Changing an antibody Fv against a bacterial acyl carrier protein

The binder covers a largely helical surface of a bacterial acyl carrier protein. One helical stretch supplies S38, I39, H41, L42, V45, L46 and E49, another supplies P58, E59, I61 and Q62, and loops add H30, W36, D37, F56, M64 and L65. The structures and binding effects described here all come from computer prediction, and none was measured in a laboratory.

Target sequence: MDEPLFAAIRRIAADVFGVPVDQITPASSHDSIENWDSIHHLNLVLSLEHAFSVQFEPEQIQQMLSIDLVVRQVREAMARRDAGTSR

Starting Fv: VH: QVQLQQSGPGLVKPSQTLSLTCGISGDSISSSKYSWNWLRQSPSRGLEWLGRTRPGSGGSNDYAVSMKSRITINPDTSRNQFSLQLNSVTPEDTAVYYCARALELLPGLNDGYLDVWGRGTLVTVSS VL: QSVLTQPPSASGTPGQRVTISCSGSSSNIGKYLVNWYQQVPGKPPKLLIYYNSYRPSGVSDRFSGSKSGTSASLAISGLQSEDEADYYCEALDGSGITEVFGGGTKLTVL

Numbering runs sequentially along each chain. Binder residues are labelled heavy-chain or light-chain, and all others belong to the target. Each mutant is compared with the reference, the best design so far, which stays in place unless a mutant improves on it.

Heavy-chain L109N greatly reduces predicted binding. The leucine, in CDR-H3, only grazes target S38, and so does the asparagine. Nearby, heavy-chain L106 loses its contact with target Q62. The leucine may help shape the loop in a way a polar side chain cannot, although the contacts hardly account for so large an effect.

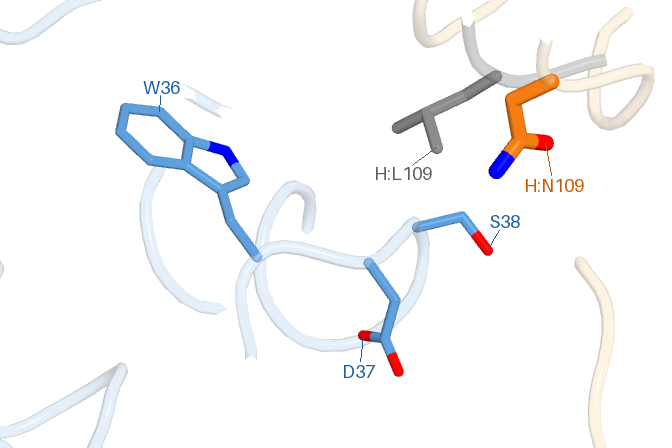
Heavy-chain L109N near target W36, D37 and S38, with the old side chain gray, the new one orange and target residues blue. Dashes in these pictures mark polar contacts in a single prediction; some don't hold up in repeat predictions, and the text doesn't count them.

With light-chain Y50L, predicted binding is reduced. This framework position rests against target P58 as either tyrosine or leucine, but the contacts around it shift. Heavy-chain L103 leaves P58 and heavy-chain L106 leaves Q62, while heavy-chain L106 picks up target D37 and heavy-chain P107 picks up H30. The tyrosine's particular shape may help seat CDR-H3.

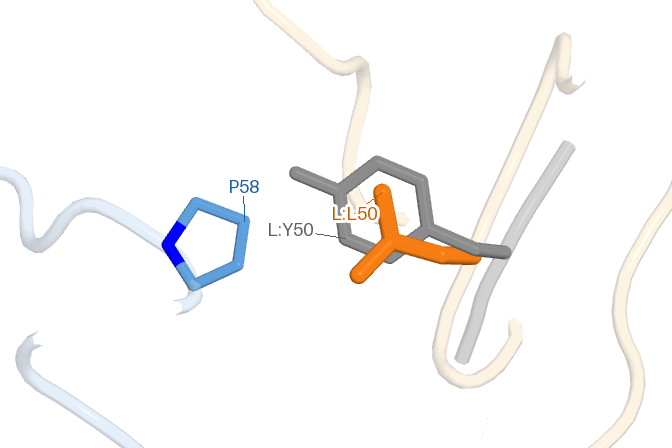
Light-chain Y50L beside target P58.

Heavy-chain L106F leaves predicted binding sharply reduced. In the reference, this CDR-H3 leucine nestles among target H30, H41 and Q62. The mutant cannot be placed reliably on the target, so its contacts are uncertain. Phenylalanine is also hydrophobic, but its rigid, larger ring probably does not fit the same space.

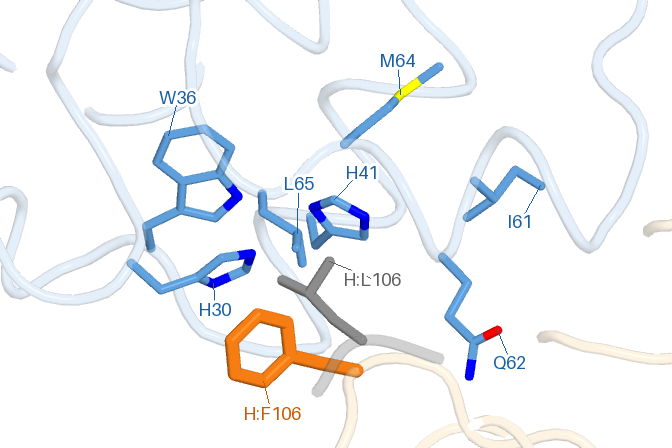
Heavy-chain L106F among target H30, W36, H41, I61, Q62, M64 and L65.

For light-chain Y32D, the reduction in predicted binding is large. The CDR-L1 tyrosine makes only glancing contact with target S38 and I39, yet the aspartate mutant yields no trustworthy complex. Those slight contacts do not explain the result. The ring may support the binder's own loops.

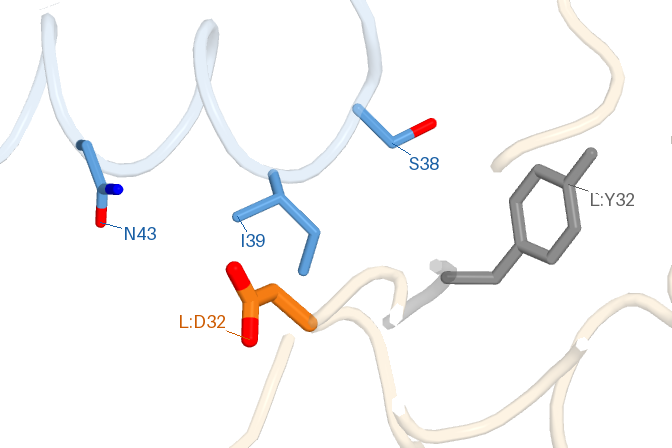
Light-chain Y32D, laid onto the earlier design's pose, with target S38, I39 and N43.

Predicted binding is reduced by heavy-chain L105Q. The leucine lies against target S38 and H41. Glutamine keeps both contacts and adds hydrogen bonds to S38, including to its backbone. A polar group gives up bonds to water on entering an interface, so the new bonds may not repay that cost and the loss of leucine's nonpolar fit.

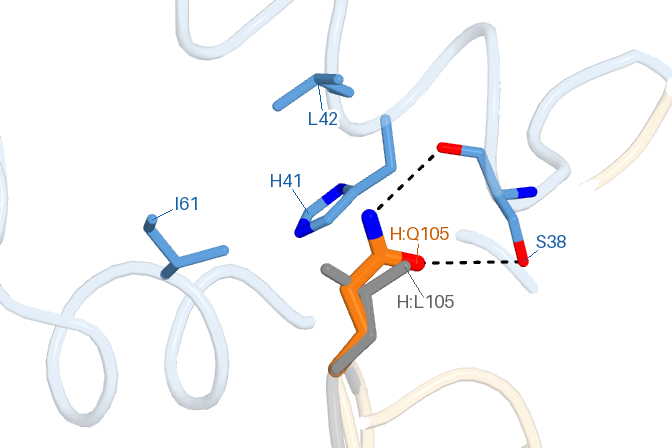
Heavy-chain L105Q with target S38, H41, L42 and I61.

Light-chain Y54Q brings a steep reduction in predicted binding. The CDR-L2 tyrosine covers target L42 and L46 and hydrogen bonds to E49. With glutamine, the model finds no dependable arrangement of the complex. That leaves it unclear whether the cause is the missing ring or something glutamine itself introduces.

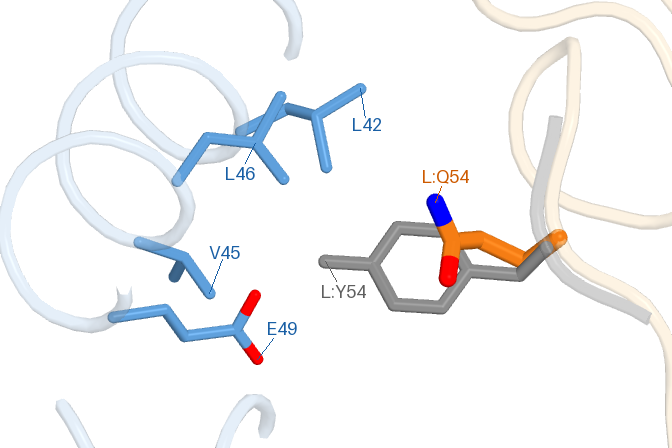
Light-chain Y54Q facing target L42, V45, L46 and E49.

When the change is light-chain Y32L, predicted binding is greatly reduced. The tyrosine's light touch on target S38 and I39 again gives way to an uncertain complex. Since both a charged and a hydrophobic replacement fare badly, the position probably depends on something more specific to tyrosine, such as its flat ring or hydroxyl.

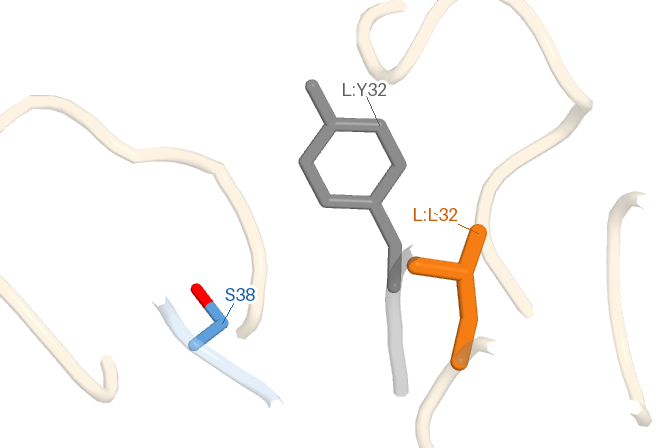
Light-chain Y32L near target S38.

Light-chain L33P reduces predicted binding by a wide margin. This CDR-L1 leucine meets target L42 in a simple hydrophobic pairing, and the proline mutant has no reliable placement. Proline reaches less far, restricts the backbone and lacks an amide hydrogen, so it could both lose the contact and distort the loop.

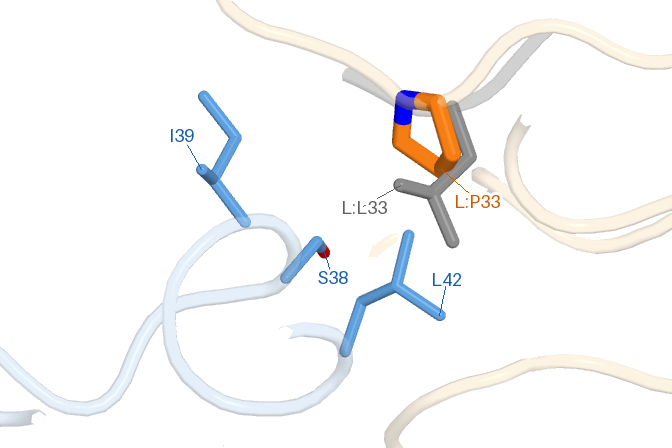
Light-chain L33P with target S38, I39 and L42.

In the light-chain Y50W mutant, predicted binding is much reduced. The tyrosine sits against target P58, whereas tryptophan leaves the binding geometry unresolved. Aromatic rings often pair well with proline, but the double ring may be too bulky here. Together with the leucine result, this suggests a space closely matched to tyrosine.

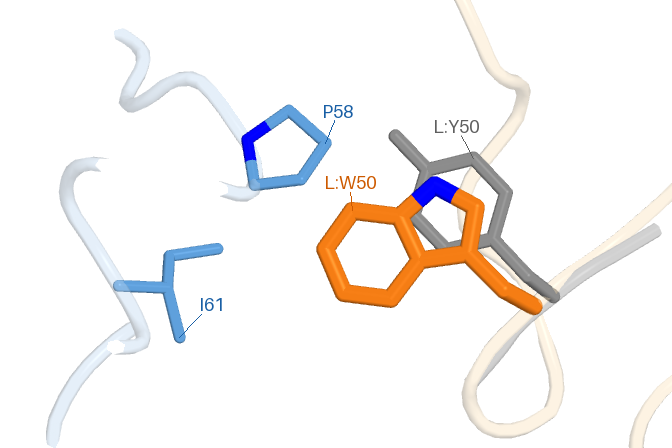
Light-chain Y50W beside target P58 and I61.

With heavy-chain E104L, predicted binding is improved. Both residues make a backbone hydrogen bond to target Q62, and no new contact appears to explain the gain. Removing a negative charge near an acidic target may help, or leucine may suit the CDR-H3 conformation better. This mutant becomes the reference.

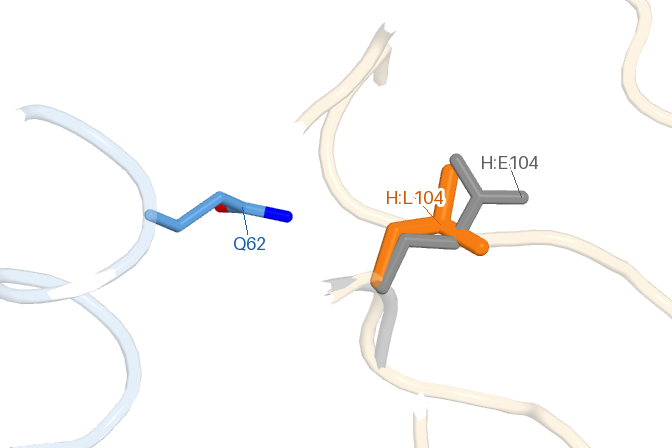
Heavy-chain E104L next to target Q62.

Heavy-chain L103F improves predicted binding. Leucine reaches only target P58, while phenylalanine spreads across P58, E59 and Q62. The broad ring can plausibly lie against the proline and the nonpolar stems of the two polar residues, covering more of this helix. The new reference carries heavy-chain L103F and E104L.

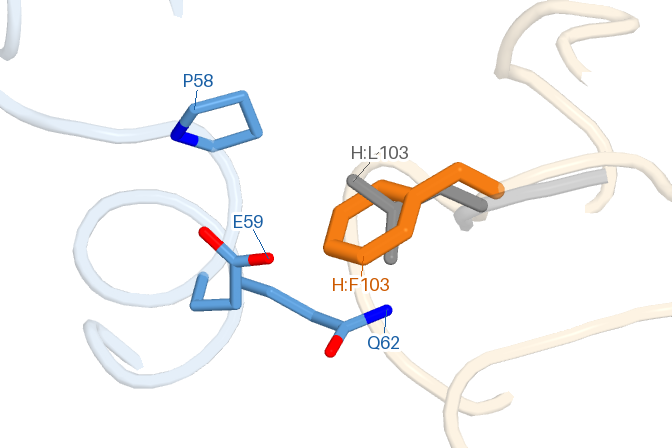
Heavy-chain L103F with target P58, E59 and Q62.

Predicted binding is greatly reduced by heavy-chain L105S. Leucine's packing against target S38 and H41 dwindles to faint contacts with S38, H41, I61 and Q62. Heavy-chain L109 gains contact with S38 and light-chain Y54 with I61, but these do not compensate. Serine is probably too small and polar to fill the space.

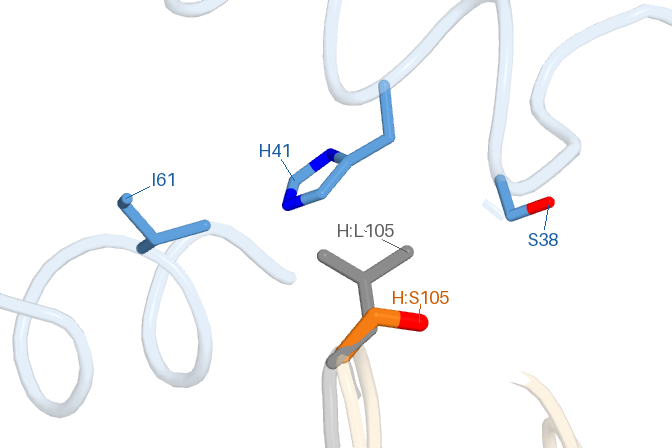
Heavy-chain L105S with target S38, H41 and I61.

Light-chain P56A leaves predicted binding essentially unchanged. Neither proline nor alanine at this CDR-L2 position keeps a steady contact with the target. Light-chain Y54 loses its packing on target L42, at no evident cost. The position seems to tolerate the change, and the reference keeps its proline.

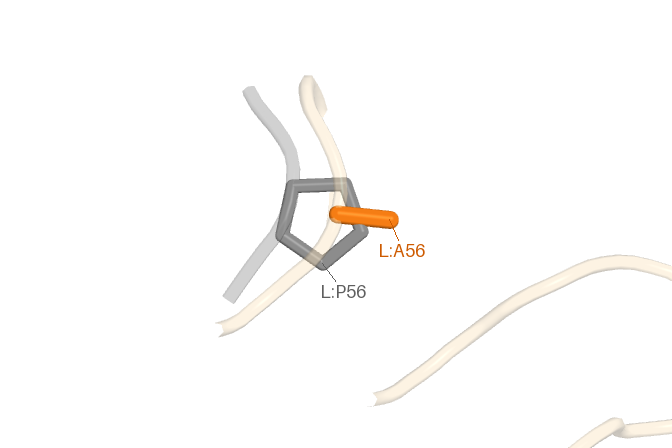
Light-chain P56A, with no target residue close enough to be drawn.

For heavy-chain A102L, predicted binding is improved. Neither side chain has a lasting contact with the target, though light-chain Y54 now packs against target I61. The benefit is presumably indirect, perhaps from leucine filling space at the base of CDR-H3 and steadying the loops. The change joins heavy-chain L103F and E104L in the reference.

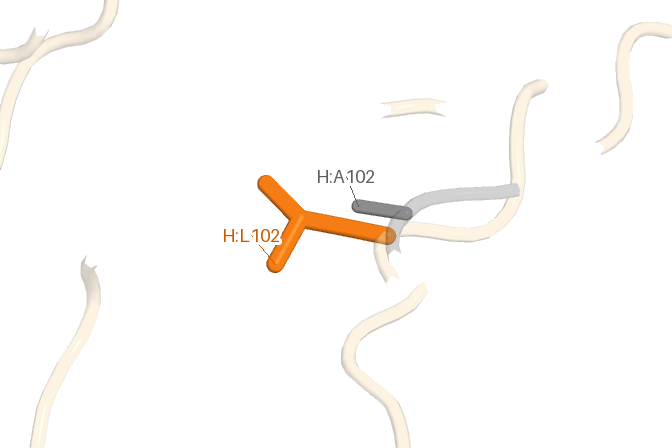
Heavy-chain A102L, with no target residue close enough to be drawn.

After light-chain Y54T, predicted binding is about the same. The tyrosine lies against target L42, L46, E49 and I61 and hydrogen bonds to E49, while threonine holds none of these steadily. The contacts do not explain why this is tolerated when glutamine is not. The three heavy-chain changes now present may make the position matter less, or threonine may simply be less disruptive. The reference retains tyrosine.

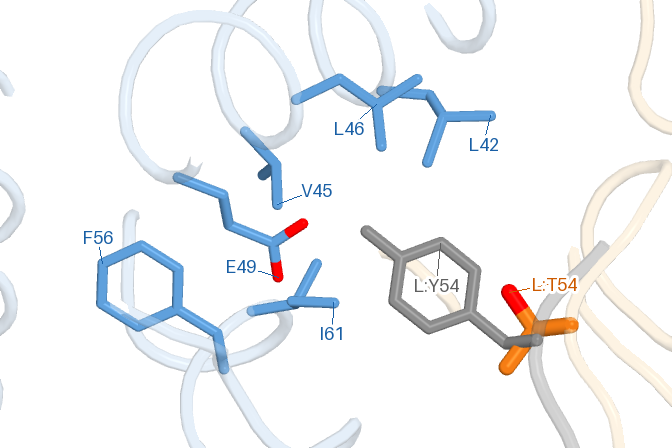
Light-chain Y54T with target L42, V45, L46, E49, F56 and I61.

Heavy-chain L105Y causes a large reduction in predicted binding. Despite its size, tyrosine only brushes target S38, H41 and Q62, where leucine sits firmly on S38 and H41. Light-chain Y51 gains a contact with target I61, which does not offset the loss. With glutamine and serine also faring worse, this site appears to prefer a medium-sized nonpolar side chain.

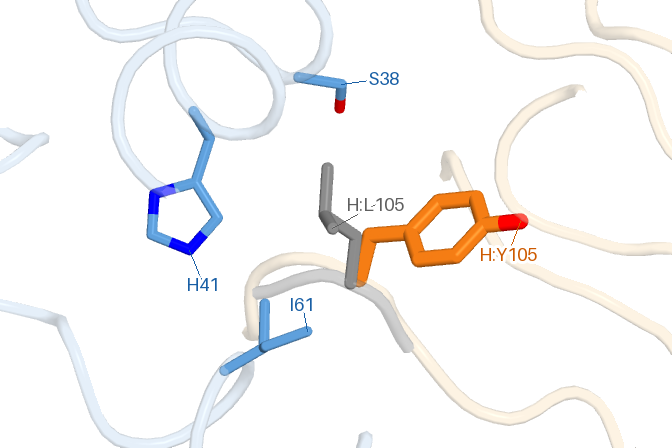
Heavy-chain L105Y with target S38, H41 and I61.

The best design overall carries heavy-chain A102L, L103F and E104L, with the light chain as it began. Its predicted binding is greatly improved over the starting Fv, and its interface is modelled with confidence.

Final Fv: VH: QVQLQQSGPGLVKPSQTLSLTCGISGDSISSSKYSWNWLRQSPSRGLEWLGRTRPGSGGSNDYAVSMKSRITINPDTSRNQFSLQLNSVTPEDTAVYYCARLFLLLPGLNDGYLDVWGRGTLVTVSS VL: QSVLTQPPSASGTPGQRVTISCSGSSSNIGKYLVNWYQQVPGKPPKLLIYYNSYRPSGVSDRFSGSKSGTSASLAISGLQSEDEADYYCEALDGSGITEVFGGGTKLTVL

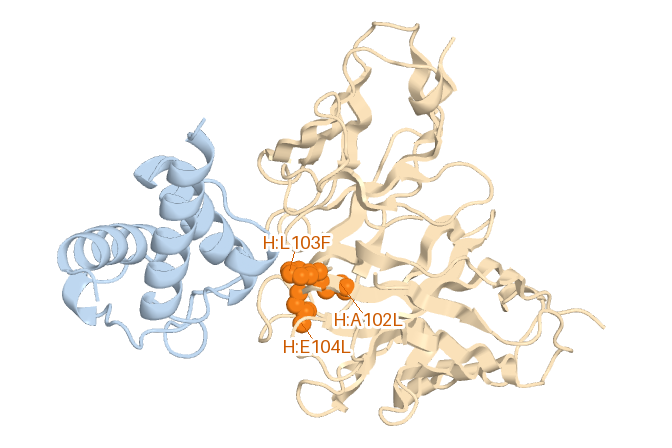
The whole final complex, with the target pale blue, the binder pale orange and the side chains that differ from the start as orange spheres.

Against this target, the predictions favor a mostly hydrophobic CDR-H3 with closely fitted side chains. They prefer an aromatic ring at heavy-chain 103 across target P58, E59 and Q62, leucine at heavy-chain 105 on S38 and H41, and leucine at heavy-chain 106 against H30 and H41. Leucine is also favored at heavy-chain 102, 104 and 109, where its role may be to support the loop. The modelled interface further includes backbone hydrogen bonds from heavy-chain K33 and L104 to target Q62, a hydrogen bond from heavy-chain D111 to S38, and heavy-chain P107 on L65. Heavy-chain K33, P107 and D111 are never varied, so their importance is untested.

The predictions also favor keeping light-chain Y50 against target P58, light-chain L33 against S38 and L42, and light-chain Y32 despite its slight contact. Light-chain Y54 covers the patch around target L42, L46 and E49, but threonine does about as well once the heavy chain is improved. Changes to avoid are polar or aromatic replacements at heavy-chain 105, asparagine at heavy-chain 109, larger rings at heavy-chain 106 or light-chain 50, leucine at light-chain 50, aspartate or leucine at light-chain 32, proline at light-chain 33 and, at least in the starting Fv, glutamine at light-chain 54. Extra hydrogen bonds or contacts do not by themselves improve predicted binding, and residues that scarcely reach the target can matter a great deal.